Side-chain replacements in a nanobody against an ankyrin repeat protein

The target is an ankyrin repeat domain-containing protein from Actinomycetes.

Target sequence: MTNTDIDRETLRELADEGNEVALERLADMADAAGDLGELSELLDEGCMHAGFLLTRRAVANGDLRELQQISDAGYDEAGSELNRLLEAPAGGHEGPGSDRLP

Starting nanobody, numbered sequentially along the chain: QVQLQESGGGLEQPGGSLRLSCATSGVNSNMRRIGWYRQAPGKQRELVATFRRSGSIRYADFVEGRFTISRDNAKNTVYLQMNGLRPEDTAVYYCHARFVRGGTGERYDYWGQGTQVTVSS

Co-folded model of the target and the binder:
């Protein structure tokens, strides 16, 4: 009744029919397991929550290429995060400043 | 315009085989799913097998290795090879495609007219 222990296969069957909440639950499970491949599959199926989870991880890792890929997969906020990081003046850049490239 | 046309359904005996075909048009590499669902009388429609955009295949558990999805991109055709047919496989089988709009995640499902598979008991 309350927080049900719906198994993964049941959630997958509901997601196959397009159930948004099932997709989001699968995304949370994939995130907890560190399964980035599954998160990417869920984003491909329109689960924006999976896009959020992937973006949060990419920001935490400073992975600018991954942010671009998440944006290309249809999660626009990843592109916004990428631009924010590219425009930041902080000395926390992973490499040399972009405006000093040859 | 997405169009999906199934063929190959019919009447079979238990243990028999059928091969379903789906002629596709308007389907491109951006489709997130292309595959097969089925609906038996009085039941909800359910996934049978699908290709995902990544190239991976998802089969429903009830398939139990008896069905195989395949495709011939040169012919714009998706197939479902059905072996070991059982009376509970009796259903209308639908070709299905799913498009997902970037940015919003909105899902659009496209369905063929269906082809009847009947397995006598």
């Amino acid at each position: 009744m309350t927080n049900t222990d719906i198994d993964r296969e049941t959630l997958r069957e509901l997601a196959d029919e397009g159930n948004e909440v099932a997709l989001e639950r699968l995304a949370d499970m994939a995130d907890a397991a560190g399964d980035l491949g599954e998160l990417s599959e869920l984003l491909d199926e329109g689960c924006m929550h999976a896009g959020f989870l992937l973006t949060r991880r990419a920001v935490a890792n400073g992975d600018l290429r991954e942010l671009q890929q998440i944006s290309d997969a249809g999660y626009d906020e990843a592109g916004s995060e990428l631009n924010r990081l590219l425009e930041a003046p902080a000395g926390g850049h992973e490499g040399p400043g972009s405006d000093r490239l040859p | 315009q997405v169009q999906l046309q199934e063929s190959g359904g019919g009447l079979e005996q238990p243990g028999g085989s059928l091969r379903l075909s789906c002629a596709t048009s308007g389907v491109n590499s951006n489709m997130r799913r292309i595959g097969w669902y089925r609906q038996a009388p009085g039941k909800q429609r359910e996934l049978v097998a699908t290709f995902r955009r990544s190239g991976s295949i998802r089969y429903a558990d009830f398939v139990e290795g008896r069905f195989t999805i395949s495709r011939d991109n040169a012919k714009n055709t998706v197939y479902l090879q059905m072996n070991g047919l059982r009376p509970e496989d009796t259903a209308v089988y639908y070709c299905h495609a799913r498009f997902v709009r970037g940015g919003t995640g909105e899902r659009y499902d496209y369905w063929g007219q269906g082809t009847q598979v009947t397995v006598s008991s």

All structures and binding outcomes here are computed predictions, not measurements.

1. The first replacement is G103Y in the nanobody's CDR3, where Gly103 makes a backbone-to-backbone hydrogen bond with target Gly74. Predicted affinity is lower, so the starting sequence remains the working design. The tyrosine rests against target Asp76, and the hydrogen bond is absent. Glycine's small size and flexible backbone may suit this close approach better.

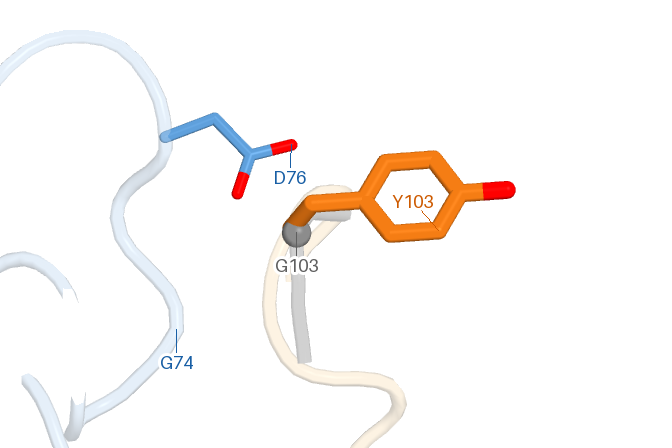
G103Y near target Gly74 and Asp76, with the old side chain gray, the new one orange and target residues blue. These views use one predicted model apiece and draw its polar contacts as dashes; a bond that most other predictions lack is treated as absent in the text.

2. This variant combines R32M in CDR1 with R52Y and R53Y in CDR2. Arg32 lies against target Asp44 and hydrogen-bonds to its backbone, Arg53 forms a salt bridge with the same aspartate, and Arg52 sits near the like-charged target Arg12. The variant is predicted to bind much more weakly and is dropped. No reliable binding arrangement emerges. Stripping positive charge from an acidic interface is a plausible cause, though the replacements cannot be separated.

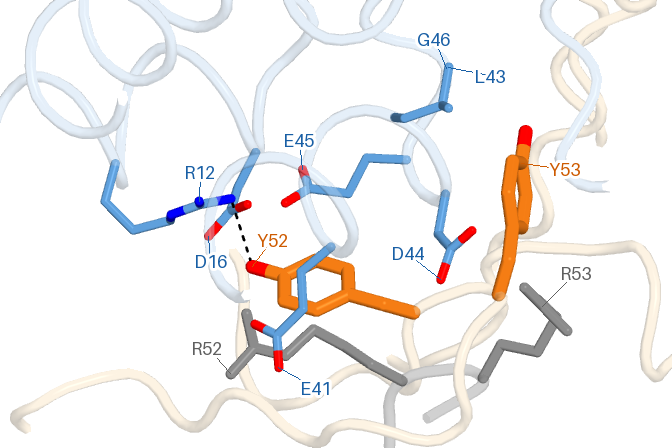
R52Y and R53Y with target Arg12, Glu41, Asp44 and Glu45.

3. R98Y changes a CDR3 arginine that hydrogen-bonds to the backbone of target Asp16. Predicted affinity is far lower, and Arg98 stays. The nanobody can no longer be placed on the target with confidence. One possibility is that a broad, rigid ring does not fit where the flexible arginine does.

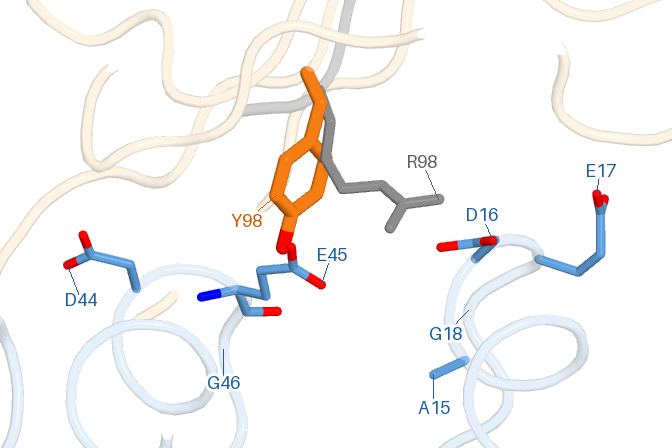
R98Y laid onto the earlier design's pose, near target Asp16, Glu17 and Glu45.

4. Next come M31L in CDR1 and G102K and G105M in CDR3. Met31 has no lasting contact with the target, Gly102 grazes target Gly74, and Gly105 only brushes target Gly46 and Met48. This variant is predicted to bind more tightly and becomes the working design. Leu31 stays out of contact, Lys102 lies against Gly74, and Met105 spreads over target Leu43, Gly46, Met48 and Gly74. The nanobody's Arg32 also gains a hydrogen bond to the backbone of target Ala73. Covering that largely nonpolar patch probably helps, but the credit belongs to the set.

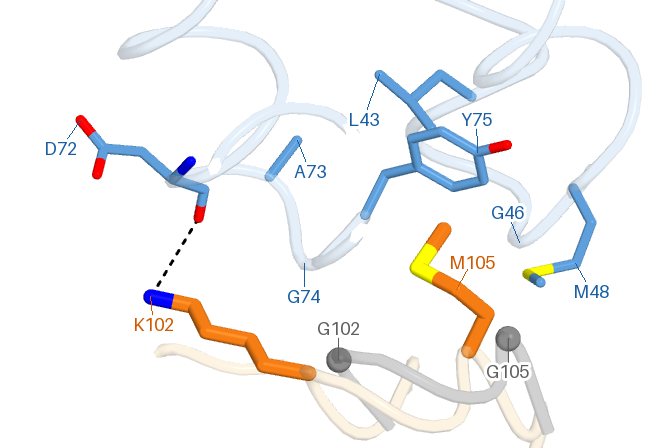
G105M and G102K with target Leu43, Gly46, Met48 and Gly74.

5. R32Y, K102F and G103Q are made together. Arg32 hydrogen-bonds to the backbone of target Asp44 and Ala73, while Lys102 and Gly103 both meet target Gly74. Predicted affinity falls sharply, and none is kept. The complex is too uncertain to read contacts from. Losing positive charges or crowding the loop near Gly74 could each contribute.

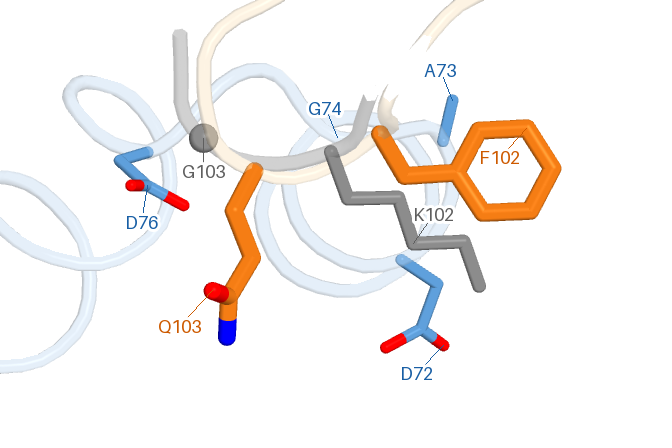
K102F and G103Q beside target Asp72, Ala73, Gly74 and Asp76.

6. Here the replacements are R33H, R53W and G103T. Arg33, in CDR1, forms salt bridges with target Asp16 and Glu45, Arg53 pairs with target Asp44, and Gly103 bonds to the target backbone at Gly74. The variant is predicted to bind far more weakly and is set aside. It finds no dependable position on the target. Histidine is mostly neutral and tryptophan uncharged, so lost salt bridges are a reasonable suspect, as is the branched threonine.

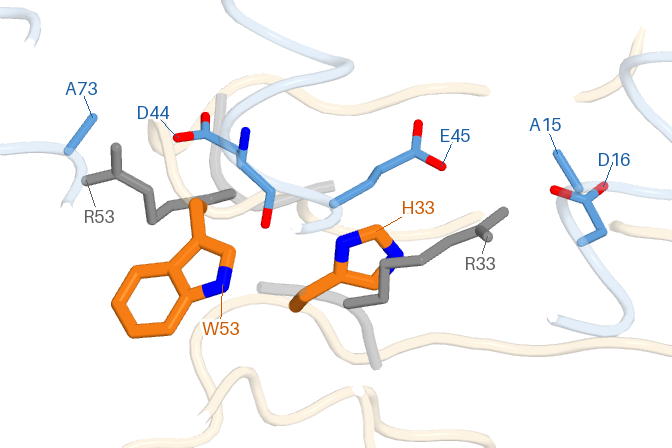
R53W and R33H with target Asp16, Asp44, Glu45 and Ala73.

7. E106K reverses the charge of a CDR3 residue that has no persistent target contact. Predicted affinity is essentially unchanged, and the working design keeps Glu106. The lysine does not engage the target either, while the nanobody's Arg33 now lies near target Arg12. Extra positive charge seems to offer little without a partner in reach.

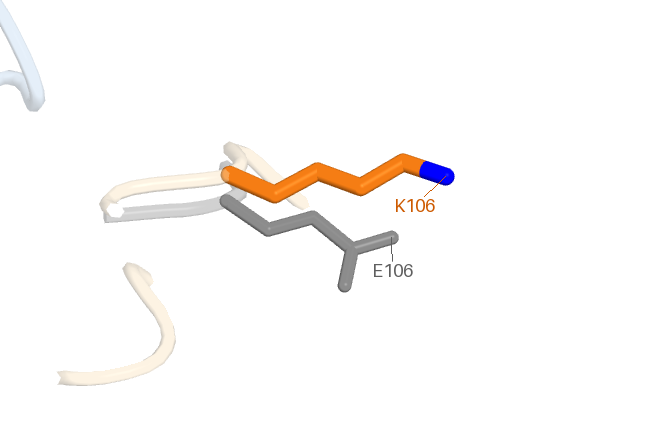
E106K, with no target residue close enough to be drawn.

8. This variant carries R53L, R58Y and G103S. Arg53 pairs with target Asp44, and Gly103 bonds to target Gly74. Arg58, in CDR2, forms salt bridges with target Glu9 and Asp16 while lying against target Arg12. Predicted affinity is much lower, so all are discarded. No convincing complex is modelled. Any relief of the repulsion with Arg12 may be outweighed by lost salt bridges or by the change at position 103.

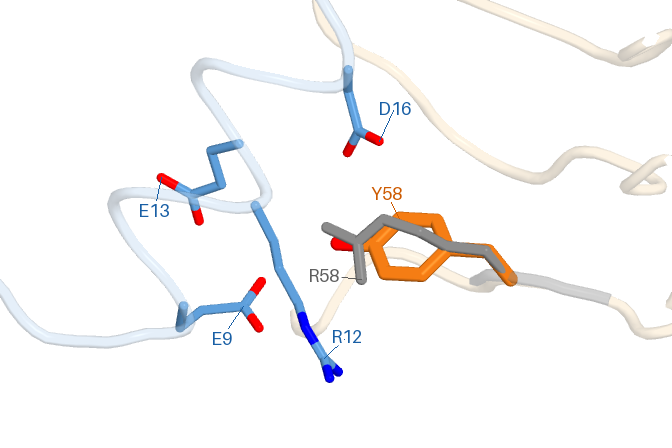
R58Y laid onto the earlier design's pose, near target Glu9, Arg12, Glu13 and Asp16.

9. V100Q replaces a CDR3 valine that nestles against target Glu45 and Gly46. The result is predicted to bind much more weakly, and Val100 is retained. Glutamine reaches instead to target Asp72 and Ala73, hydrogen-bonding to their backbone, while the nanobody's Arg32 and Arg98 lose their bonds to the target backbone. The new polar contacts apparently do not make up for the valine's compact fit.

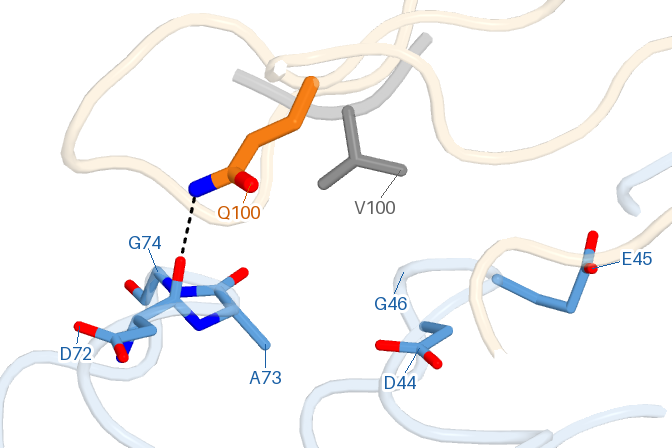
V100Q with target Glu45, Gly46, Asp72 and Ala73.

10. V100G removes that same side chain from against target Glu45 and Gly46. Predicted affinity is again far lower, and the valine stays. Glycine makes no lasting contact, the nanobody shifts on the target, and Arg32 and Arg98 lose the same hydrogen bonds. Together with the glutamine result, this suggests that Val100 helps seat the surrounding interface.

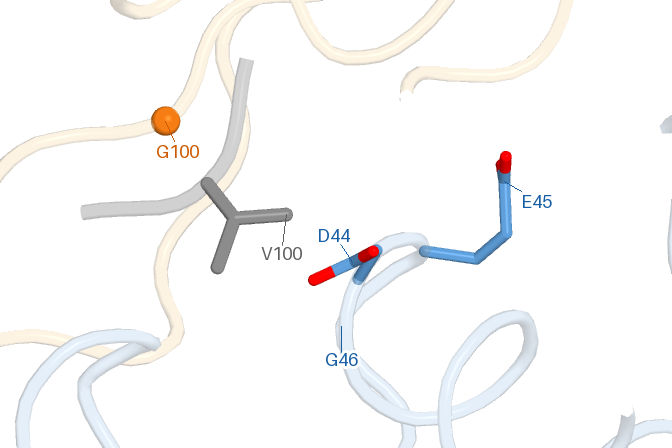
V100G beside target Asp44, Glu45 and Gly46.

11. R98V changes the arginine that, in the working design, bonds to the backbone of target Asp16 and forms a salt bridge with target Glu45. Predicted affinity is higher, and this becomes the working design. Val98 has no stable target contact, but others rearrange. The nanobody's Arg32 gains a salt bridge with target Asp44, Arg33 trades target Asp16 for Glu41, and Arg53 meets target Ala73, while Leu47 and Ser54 lose their contacts. A small side chain may let the neighbors settle, which would also fit the result with bulky tyrosine.

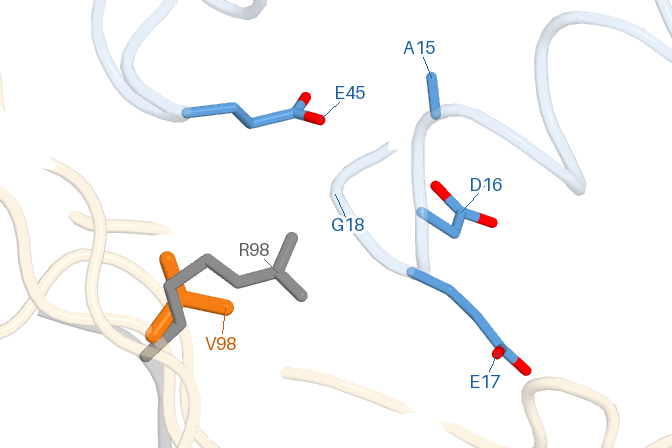
R98V near target Asp16, Glu17 and Glu45.

12. R107L replaces a CDR3 arginine that now hydrogen-bonds to the backbone of target Asp16 and Glu45 and touches target Gly18. This variant is predicted to bind far more weakly and is not kept. Its placement on the target becomes uncertain. A leucine side chain cannot donate hydrogen bonds, so it probably cannot link these separate stretches of target backbone.

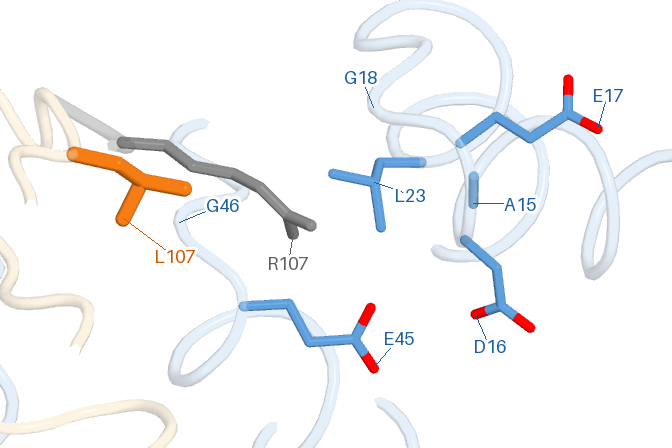
R107L with target Asp16, Gly18, Glu45 and Gly46.

13. G103Y returns, now in the current working design, where Gly103 still bonds to the backbone of target Gly74. Predicted affinity drops steeply, and glycine stays. The tyrosine again touches target Asp76, but this time the hydrogen bond survives, so the contacts do not explain the drop. Strain in the loop is a possibility that fits both tyrosine variants.

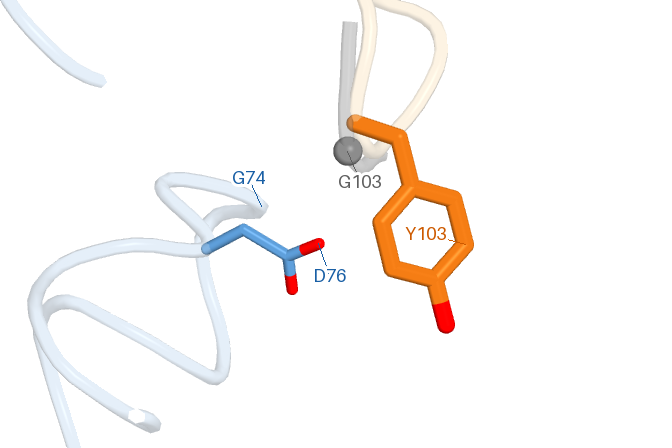
G103Y with target Gly74 and Asp76.

14. K102Q puts a neutral amide in place of the lysine lying against target Gly74. The variant is predicted to bind more weakly, so Lys102 remains. Glutamine keeps the Gly74 contact and adds a hydrogen bond to the backbone of target Ser71. The lysine's charge may matter near target Asp72 and Asp76, although it forms no modelled salt bridge.

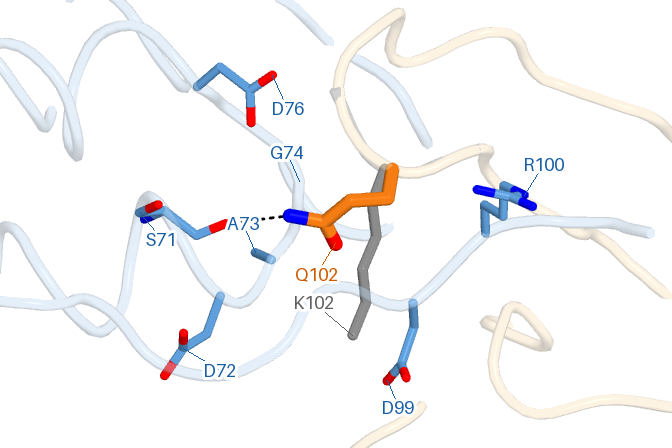
K102Q with target Ser71, Asp72, Gly74 and Asp76.

15. K102G restores the original glycine, taking the lysine side chain off target Gly74. Predicted affinity is lower, and the working design is unchanged. Glycine only skims Gly74. This single reversal indicates that Lys102 contributes in its own right, probably through charge as well as contact.

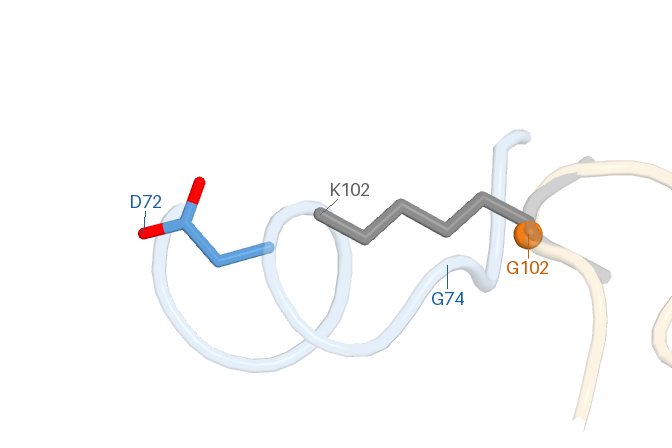
K102G near target Asp72 and Gly74.

16. V100I, M105G and E106K are combined. Val100 sits against target Glu45 and Gly46, Met105 covers target Leu43, Met48, Gly74 and Tyr75, and Glu106 has no regular contact. Predicted affinity is far lower, and the set is rejected. No trustworthy binding geometry is found. Since E106K alone made little difference earlier, the lost methionine or the larger isoleucine is the likelier cause.

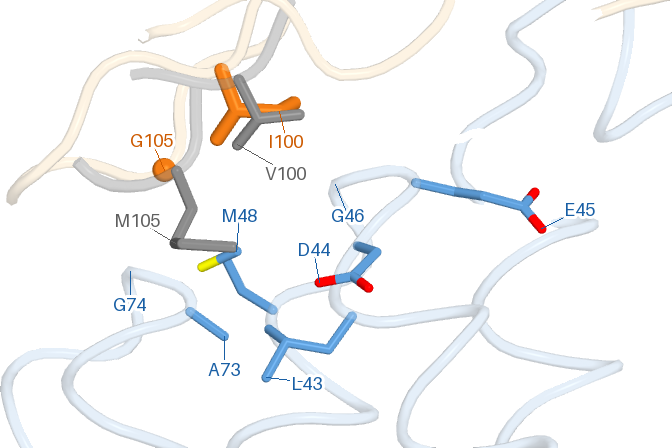
M105G and V100I with target Leu43, Glu45, Gly46, Met48 and Gly74.

17. R52D reverses the charge of a CDR2 arginine that now lies against target Glu41 and forms a salt bridge with it. The variant is predicted to bind much more weakly, and Arg52 is kept. The aspartate sits close to Glu41, so the likely reason is that attraction has become repulsion.

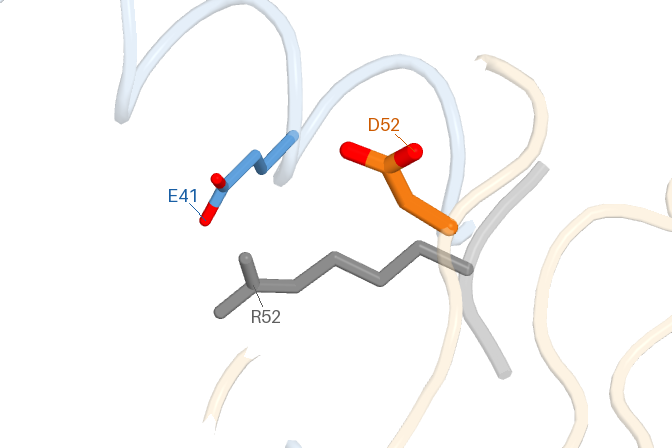
R52D beside target Glu41.

The best design overall is variant 11, which carries M31L, R98V, G102K and G105M and is predicted to bind much more tightly than the starting nanobody.

Final sequence: QVQLQESGGGLEQPGGSLRLSCATSGVNSNLRRIGWYRQAPGKQRELVATFRRSGSIRYADFVEGRFTISRDNAKNTVYLQMNGLRPEDTAVYYCHAVFVRKGTMERYDYWGQGTQVTVSS

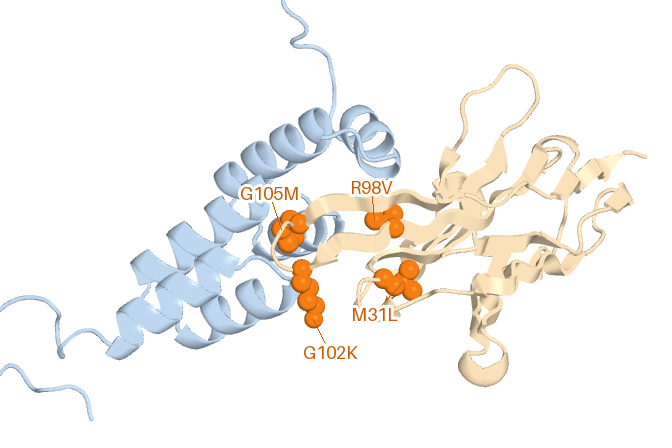
The final complex, with the target pale blue, the nanobody pale orange and side chains that differ from the start as orange spheres.

Against this target, the predictions favor arginines placed to meet its acidic helices. The nanobody's Arg32 and Arg53 pair with target Asp44, Arg33 with Glu41 and Glu45, Arg52 with Glu41, Arg58 with Asp16, and framework Arg45 with Glu17. Arg107 and framework Tyr37 hydrogen-bond to the target backbone. Of these positions, only 52 and 107 are tested singly, so the case for the others is less direct.

In CDR3, the predictions favor compact valine at 100 against target Glu45 and Gly46, lysine at 102 and glycine at 103 beside target Gly74, and a long nonpolar side chain such as methionine at 105 over target Leu43, Met48 and Tyr75. Position 98 does best with a small valine, and added charge at 106 brings no predicted gain. They disfavor tyrosine at 98 or 103, glutamine or glycine at 100 or 102, an acid facing target Glu41, and trading the salt-bridging arginines for neutral residues.